# A nanobody against the helical face of a RelE/ParE toxin

A glutamate juts from a helix on our target, its negative charge set close to a greasy stretch of valine and leucine. The target is a type II toxin-antitoxin system RelE/ParE family toxin from Pseudonocardiaceae, and the binder is a 125-residue nanobody.

Target sequence: MGYRVIVHDEVRQIAATLPKAALTSFNEALTVLELTPRNGELLNPAKPDGVWELLFHGGRGRLFYLIIEHAVEVHAVDAQHIG

Starting nanobody: DVQLVESGGGSVQAGGSLRLSCAASGKTSGIFAMGWFRQAPGKEREGVAAGFPASGRTYYADSVKGRFTVSLDNAENTVYLQMNSLKPEDTALYYCAALVLRGGYTDPNNREAYWGQGTQVTVSS

Here is the predicted structure of the unmutated complex.
């Protein structure tokens, strides 16, 4: 198994409001985090342990996460979607 | 509910190519993602590549980008991994995996993973 993805409550709340196409893309994004989380973008290159971003739904969604390498975990900590 | 059969592994010299195949059978209509993992002796299993039947999107580990290509044949429920420019460090047991969503809900907690038995890839210098 790849990384264990832990979806924080704030992200779960946003996911519950997504329309069908956005939700499908969001679930693809979570699978990317499980398998190859470095396919996103590190927001501050000077902070290699900092926050990453993966776009979904054609860039209309943004998923923010942390890679906790020693625990083999990815924490999805925030998300935004512009409708 | 889903059975996965890998094929295409073998031995090759560095710089060579191999093509892995993984055919899914059983209750395949719920397959959301198919992909490849690998595990070398004494190392953790790592994700290699994944494809999503609905969107056609593909994703890769950094170590294989530009060298490996994953592709999907939705009609045959088959995922392929074309491995080019192989290196000794690619030597591993390669596993196919399929993710199936339970019910109509796409929450991560409603997913099941099915695994193949693995196919060995050995790259000699």
């Amino acid at each position: 198994m790849g990384y264990r993805v832990i979806v924080h409550d704030e992200v779960r709340q946003i996911a519950a409001t997504l329309p069908k196409a956005a939700l499908t893309s969001f679930n693809e994004a979570l699978t990317v985090l499980e398998l190859t989380p470095r396919n996103g973008e590190l927001l501050n290159p000077a902070k290699p342990d900092g926050v990453w971003e993966l776009l979904f739904h054609g860039g209309r969604g943004r998923l923010f996460y942390l890679i906790i390498e020693h625990a083999v975990e990815v924490h999805a900590v925030d998300a935004q979607h512009i409708g | 509910d889903v059975q996965l059969v890998e094929s295409g592994g073998g031995s090759v010299q560095a710089g060579g190519s191999l093509r892995l195949s993984c055919a899914a059978s059983g209750k395949t209509s719920g397959i959301f993602a198919m992909g490849w993992f690998r595990q070398a002796p004494g190392k953790e299993r790592e994700g290699v590549a994944a494809g999503f039947p609905a969107s056609g999107r593909t994703y890769y580990a950094d170590s294989v980008k530009g060298r490996f290509t994953v592709s999907l044949d939705n009609a045959e429920n088959t995922v392929y991994l074309q491995m080019n420019s192989l290196k000794p460090e690619d030597t591993a047991l390669y596993y196919c995996a399929a993710l199936v969503l339970r019910g109509g809900y796409t929450d991560p907690n409603n997913r099941e993973a099915y695994w193949g038995q693995g196919t060995q890839v050995t790259v000699s210098s």

All structures and binding effects here are computed estimates, untested by experiment. Residues are numbered sequentially along each chain, without an antibody numbering scheme.

That glutamate is the target's E28, and its neighbors include N27, T31, V32, E34 and L35. The nanobody meets this face with its three binding loops, CDR1 to CDR3, and part of its framework. Every mutation is made in the nanobody, on top of the running best, which at first is the starting sequence.

## The loops along the helix

Does D107N give better affinity than the starting design has? No, predicted affinity is about equal. D107 in CDR3 forms a salt bridge with the target's R12, while the neutral asparagine finds no lasting partner. The binder's Y105 picks up the target's L23, which may compensate. We keep the aspartate.

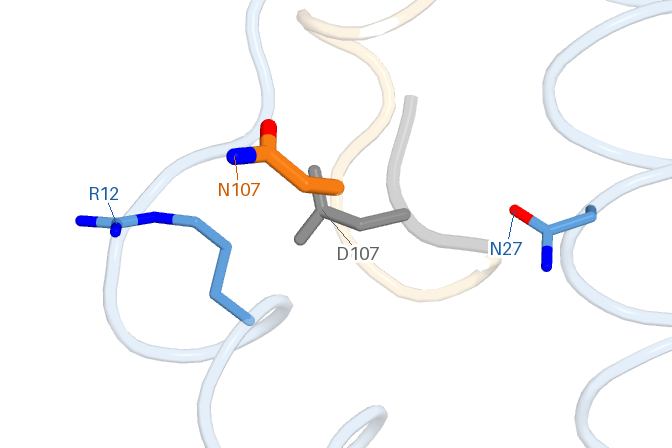
D107N near the target's R12 and N27, with the old side chain gray, the new one orange and target residues blue. These views use one predicted model apiece and draw its polar contacts as dashes; the text follows the consensus of the predictions, so the two can differ.

Does F32N impair binding? Yes, predicted binding is weaker. F32 in CDR1 lies against the target's N27 and E28, and with asparagine there the complex cannot be modeled reliably. A broad ring probably covers these side chains in a way a small amide cannot, and F32 stays.

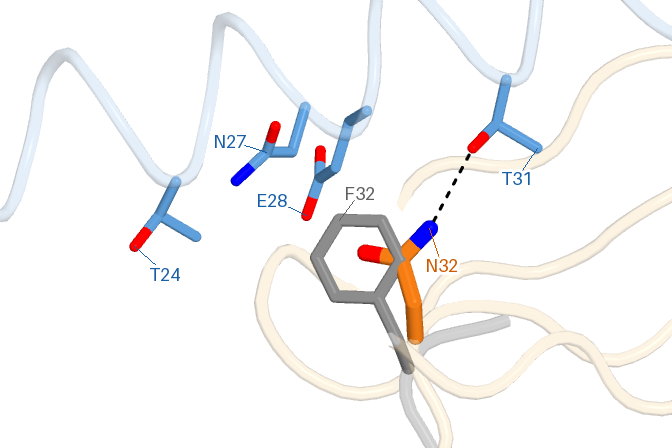
F32N with the target's T24, N27, E28 and T31.

Is L99P likely to make the binder stickier? No, it is likely unchanged. L99 in CDR3 only grazes the target's T31 and E34, so proline seems to give up little by losing touch. The binder's Y105 meanwhile gains the target's A15 and F26. Leucine remains.

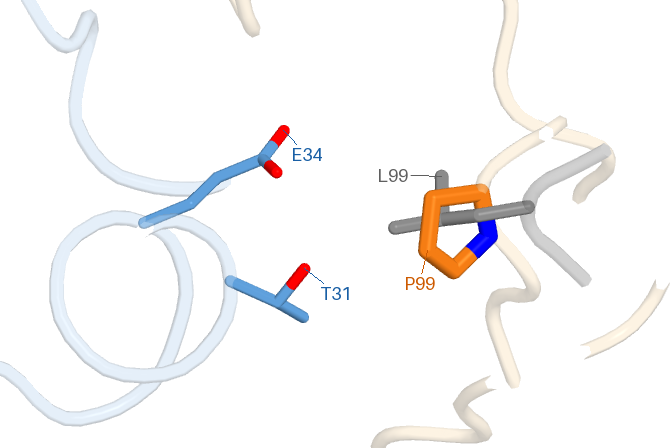
L99P beside the target's T31 and E34.

Is F52R a gain or a loss for binding? In the model, a heavy loss. F52 in CDR2 spreads across the target's E28, T31 and V32. Arginine could in principle pair with the glutamate, but no trustworthy binding pose emerges. This patch seems to need a flat, nonpolar cover, so phenylalanine is retained.

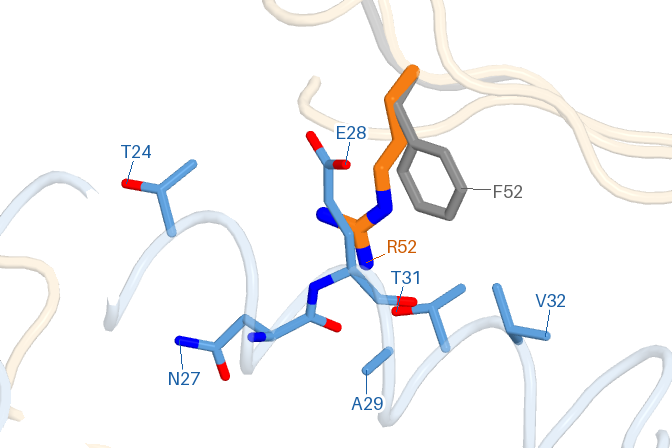
F52R laid onto the earlier design's pose, with the target's T24, N27, E28, A29, T31 and V32.

If we make N109E, do we lose affinity? No, we are predicted to gain it. Neither residue at this CDR3 position holds a steady contact with the target. The mutant even loses the bridge from D107 to the target's R12 and the contact of P108 with the target's L30, so the contacts don't explain the gain. N109E becomes the running best.

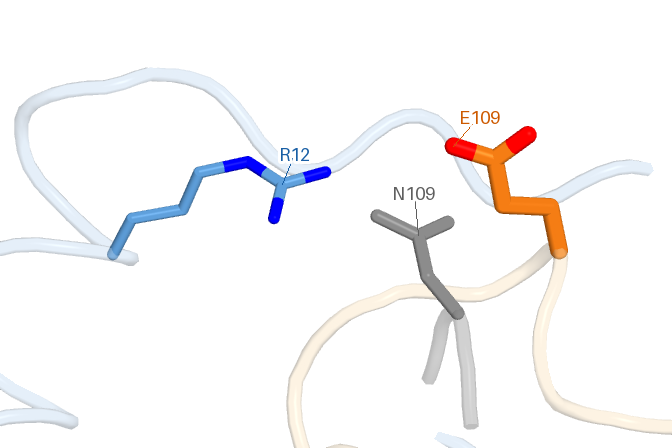
N109E and the target's R12.

Does A113K give better affinity than the running best has? No, computed affinity is about the same. A113 in CDR3 has no stable partner, whereas lysine reaches the target's E34, resting against it and forming a salt bridge. The framework's F37 loses the target's M1, perhaps offsetting that benefit. The running best stands.

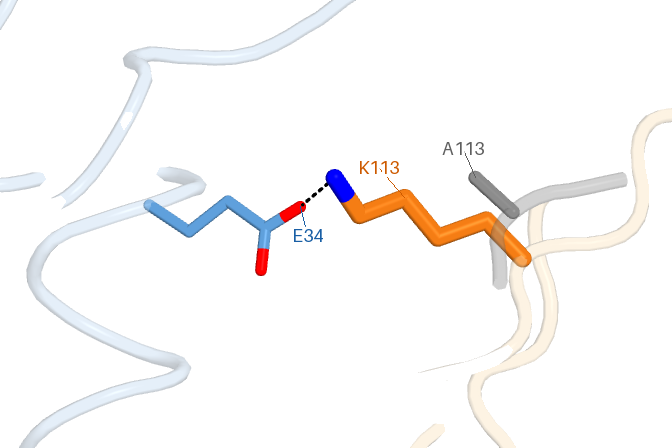
A113K next to the target's E34.

Does A33G impair binding? Yes, binding is expected to suffer. A33 in CDR1 merely brushes the target's T31, yet the glycine mutant cannot be placed with confidence. Glycine makes a backbone more flexible, so the alanine may matter mostly for holding the loop in shape. We keep it.

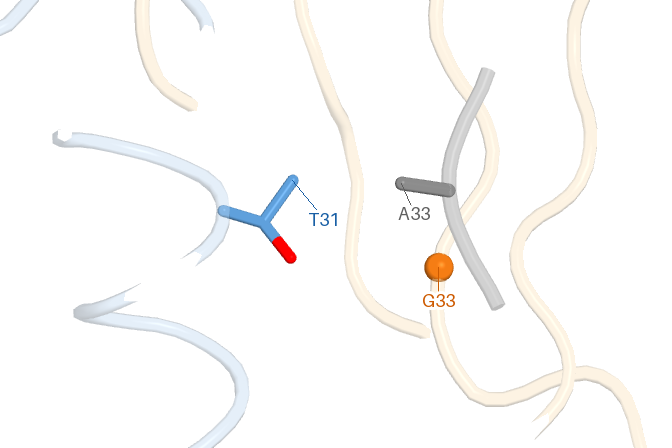
A33G near the target's T31.

## CDR2 and its surroundings

Is R57F likely to make the binder stickier? No, it is likely far less sticky. In the running best, R57 of CDR2 forms a salt bridge with the target's E28. Phenylalanine offers that carboxylate neither charge nor hydrogen bonds, a plausible reason why the modeled pose becomes unreliable. R57 stays.

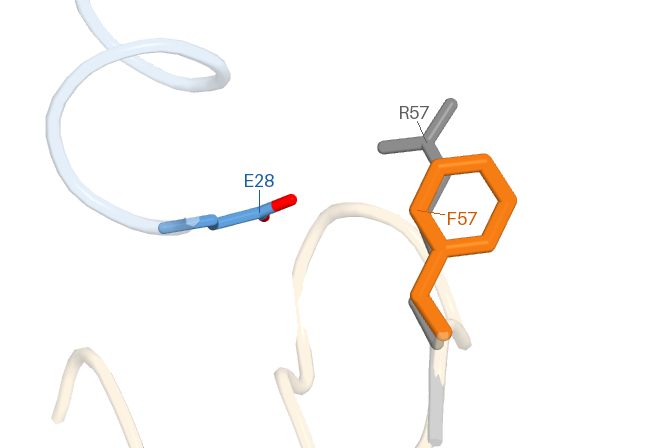
R57F and the target's E28.

Is A50V a gain or a loss? A predicted gain. A50 in CDR2 hardly reaches the target's L35, while valine's extra methyl groups settle against it. That nonpolar fit apparently outweighs the losses in CDR3, where T106 leaves the target's F26 and R111 drops its hydrogen bond to the target's T31. A50V joins N109E in the running best.

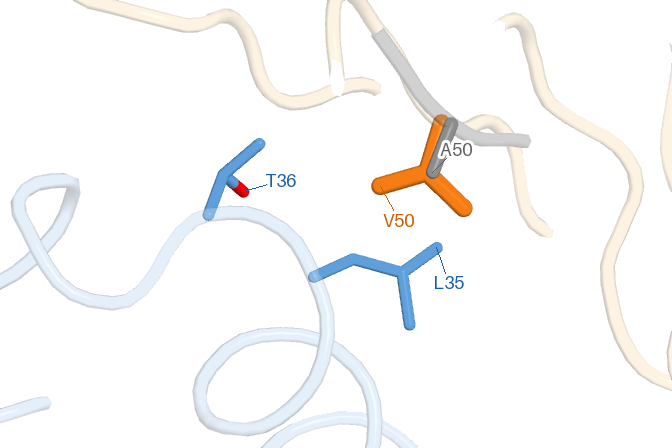
A50V with the target's L35 and T36.

If we make S55Y, do we lose affinity? Yes, modeled affinity falls sharply. S55 in CDR2 hydrogen-bonds to the target's E28, and tyrosine trades this for contact with the target's T24. In CDR3, R111 gains hydrogen bonds to the target's T31 and N27 backbone, while Y105 leaves N27. The ring may simply be too bulky here, and serine is kept.

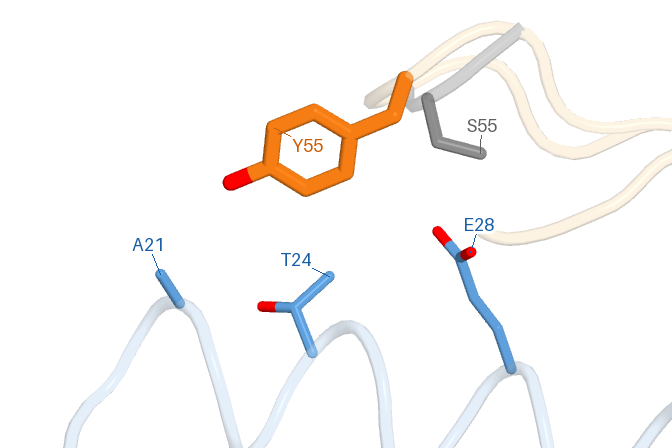
S55Y among the target's A21, T24 and E28.

Does A113K, now alongside V50, give better affinity than the running best has? Yes, predicted affinity is better. Alanine here touches the target's M1, and lysine again forms a salt bridge with the target's E34. The binder's L99 also settles onto the target's T31, though Y105 leaves the target's N27. Since the same bridge brought no gain earlier, its value seems to depend on the surrounding residues. A113K is carried forward.

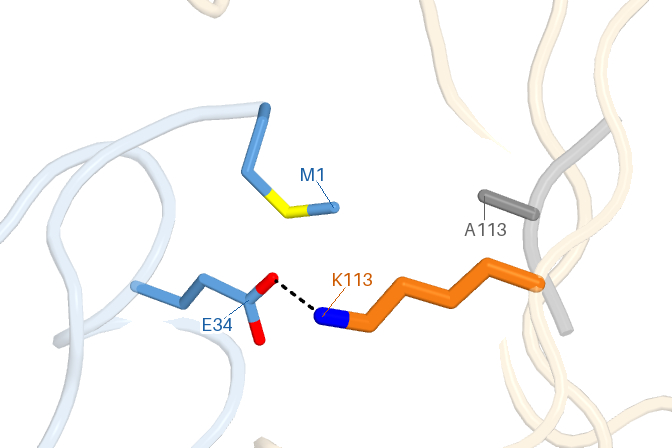
A113K with the target's M1 and E34.

Does S55T impair binding? Yes, severely, according to the model. Threonine keeps serine's hydrogen bond to the target's E28 and adds close contact with it, while the binder's Y105 loses the target's L30. These contacts hardly account for so large a drop, though a branched side chain may fit this part of the loop poorly. Serine stays.

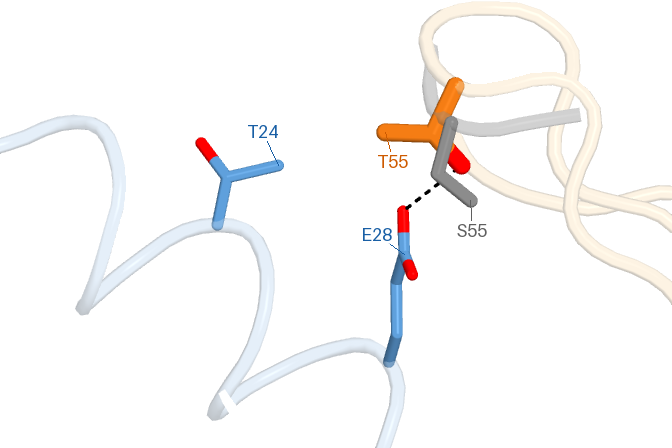
S55T beside the target's T24 and E28.

## Contacts from R12 to N39

Is R111Y likely to make the binder stickier? No, likely less sticky. R111 in CDR3 hydrogen-bonds to the target's N27, whereas tyrosine only skims N27, L30, T31 and E34. The binder's Y105 gains the target's A15 and L23, but its F32 loses E28. A long, flexible hydrogen-bond donor appears to suit this spot better than a rigid ring, and we keep arginine.

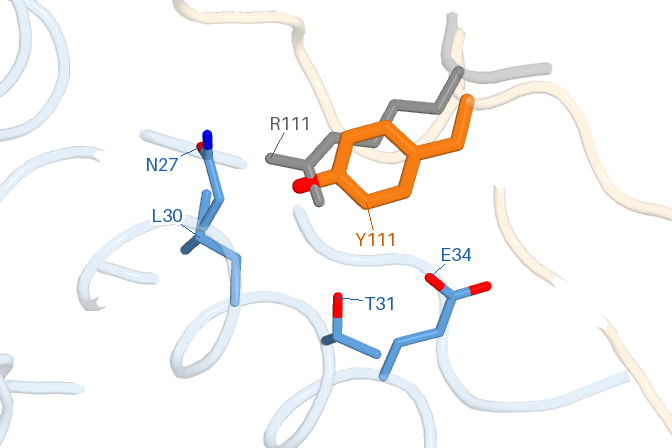
R111Y facing the target's N27, L30, T31 and E34.

Is Y105F a gain or a loss? A large predicted loss. Y105 in CDR3 nestles among the target's R12, F26 and L30. Phenylalanine lies against the target's N27 instead, and the binder's T106 gains a backbone hydrogen bond to R12. Only a hydroxyl has been removed, so it may help position the ring, although no hydrogen bond from it is apparent. Tyrosine remains.

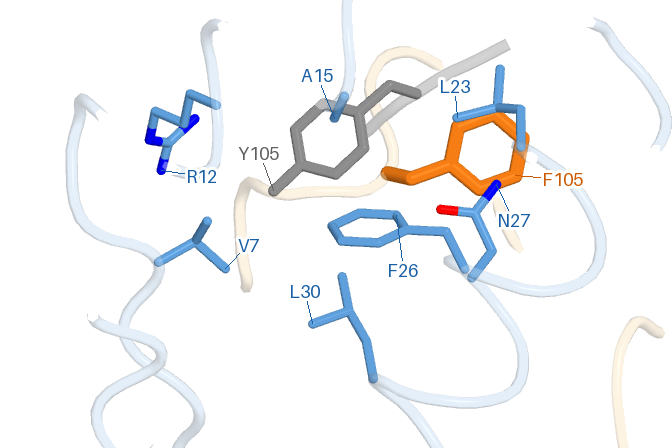
Y105F with the target's V7, R12, A15, L23, F26, N27 and L30.

If we make Y59Q, do we lose affinity? Yes, computed affinity drops steeply. Y59 in CDR2 rests on the target's V32 and N39. Glutamine still touches V32 and hydrogen-bonds to N39, while the binder's Y105 shifts from the target's L30 to L23 and N27. The new bond seems a poor substitute for an aromatic surface, so Y59 stays.

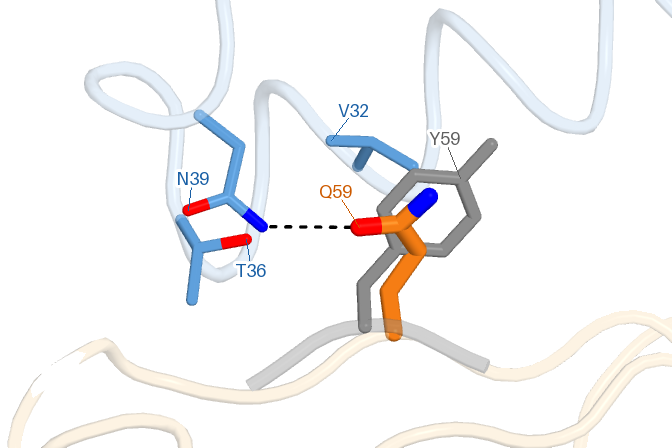
Y59Q near the target's V32, T36 and N39.

Do L99V and G103D together give better affinity than the running best has? Yes, better affinity is predicted. Both lie in CDR3. Position 99 trades contact with the target's T31 for a light touch on M1, and position 103, previously unengaged, just reaches the target's K20.

Elsewhere in the loop, Y105 gains the target's A15, P108 gains E34, and R111 hydrogen-bonds to the backbone of N27. The benefit may come from a better-seated loop, but we cannot assign it to either mutation. Both enter the running best.

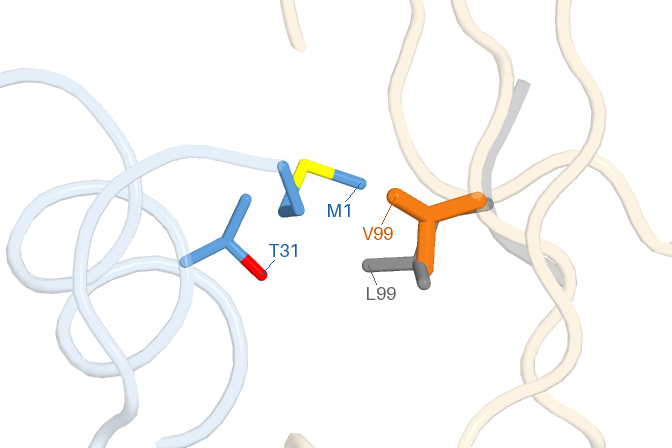
L99V with the target's M1 and T31.

Does D103S impair binding? No, predicted binding is left intact. Serine gives up the aspartate's faint contact with the target's K20. The binder's Y105 gains the target's L23, and P108 loses E34. A negative charge at 103 therefore looks dispensable, though with no improvement the running best keeps D103.

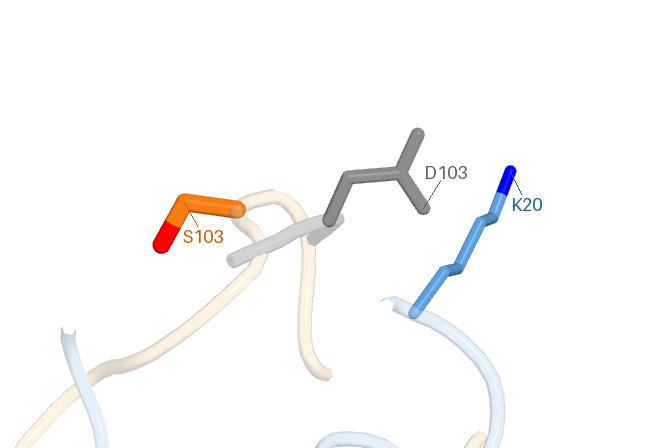
D103S and the target's K20.

## Around E28 and L35

Are S55D and R57Q together likely to make the binder stickier? No, it is likely unchanged. In CDR2, serine's hydrogen bond to the target's E28 gives way to a nearby like charge, and arginine's salt bridge fades to a slight touch from glutamine. Both look unfavorable, and the contacts don't explain why the pair is tolerated. It does suggest that neither original interaction is indispensable. We keep S55 and R57.

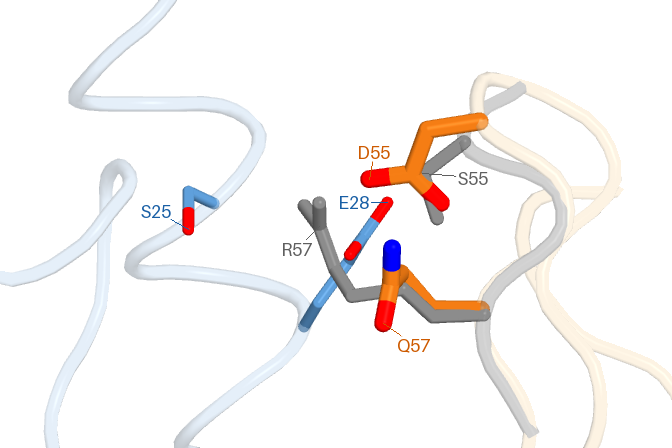
S55D and R57Q beside the target's S25 and E28.

Is the combination of V50E and K113P a gain or a loss? The prediction is a major loss. Valine in CDR2 contacts the target's L35, and glutamate pushes a charge against T31, V32 and L35. Proline in CDR3 abandons the lysine's contact with the target's M1 and its salt bridge to E34.

The binder's E109 and R111 form new bridges to the target's R12 and E34, respectively, but G104 loses its backbone bond to N27 and Y105 leaves R12 and A15. Burying a charge and removing the lysine could both hurt, and their effects cannot be separated. Neither mutation is kept.

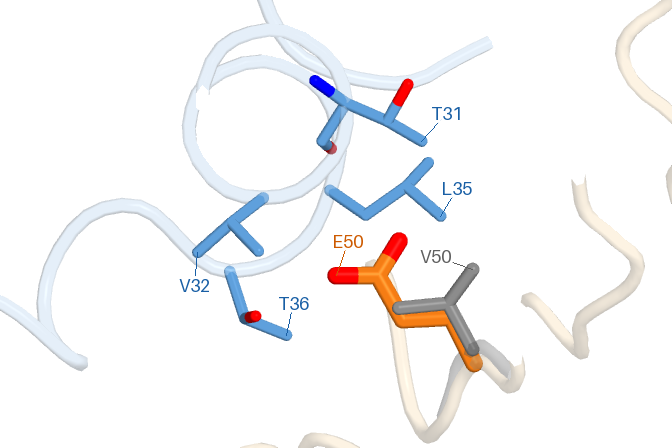
V50E against the target's T31, V32, L35 and T36.

## What this target wants

The best design overall carries A50V, L99V, G103D, N109E and A113K. It is predicted to bind far better than the start, with a confidently modeled interface.

Final nanobody: DVQLVESGGGSVQAGGSLRLSCAASGKTSGIFAMGWFRQAPGKEREGVAVGFPASGRTYYADSVKGRFTVSLDNAENTVYLQMNSLKPEDTALYYCAAVVLRDGYTDPENREKYWGQGTQVTVSS

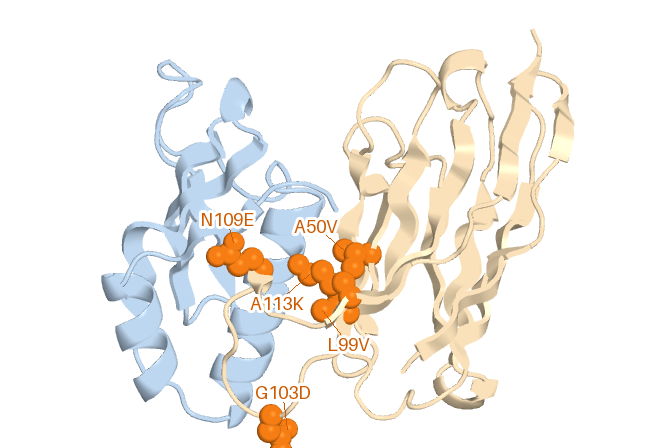
The final complex, with the target pale blue, the binder pale orange and side chains that differ from the start as orange spheres.

The predictions favor aromatic cover along the helix: the binder's F32 over the target's N27 and E28, F52 over E28, T31 and V32, and Y59 over V32 and N39. At binder position 105 they favor tyrosine over even phenylalanine, seated among the target's R12, A15, F26 and L30. The target's L35 suits a compact nonpolar partner such as V50, next to the framework's F37.

Around these contacts, the models prefer polar partners. The binder's R111 hydrogen-bonds to the target's N27 and T31, and K113 pairs with E34, a benefit seen only with V50 present. S55 and R57 engage the target's E28, although aspartate and glutamine are tolerated there as a pair. Glutamate at binder position 109 is favored for unclear reasons, while positions 99, 103 and 107 allow some variation.

The predictions argue against replacing the binder's aromatics with polar side chains, and against glycine at 33, threonine at 55, rings at 55, 57 or 111, and the pairing of E50 with P113. A new hydrogen bond or salt bridge does not reliably improve predicted binding, so judge each one together with what shifts across the rest of the interface.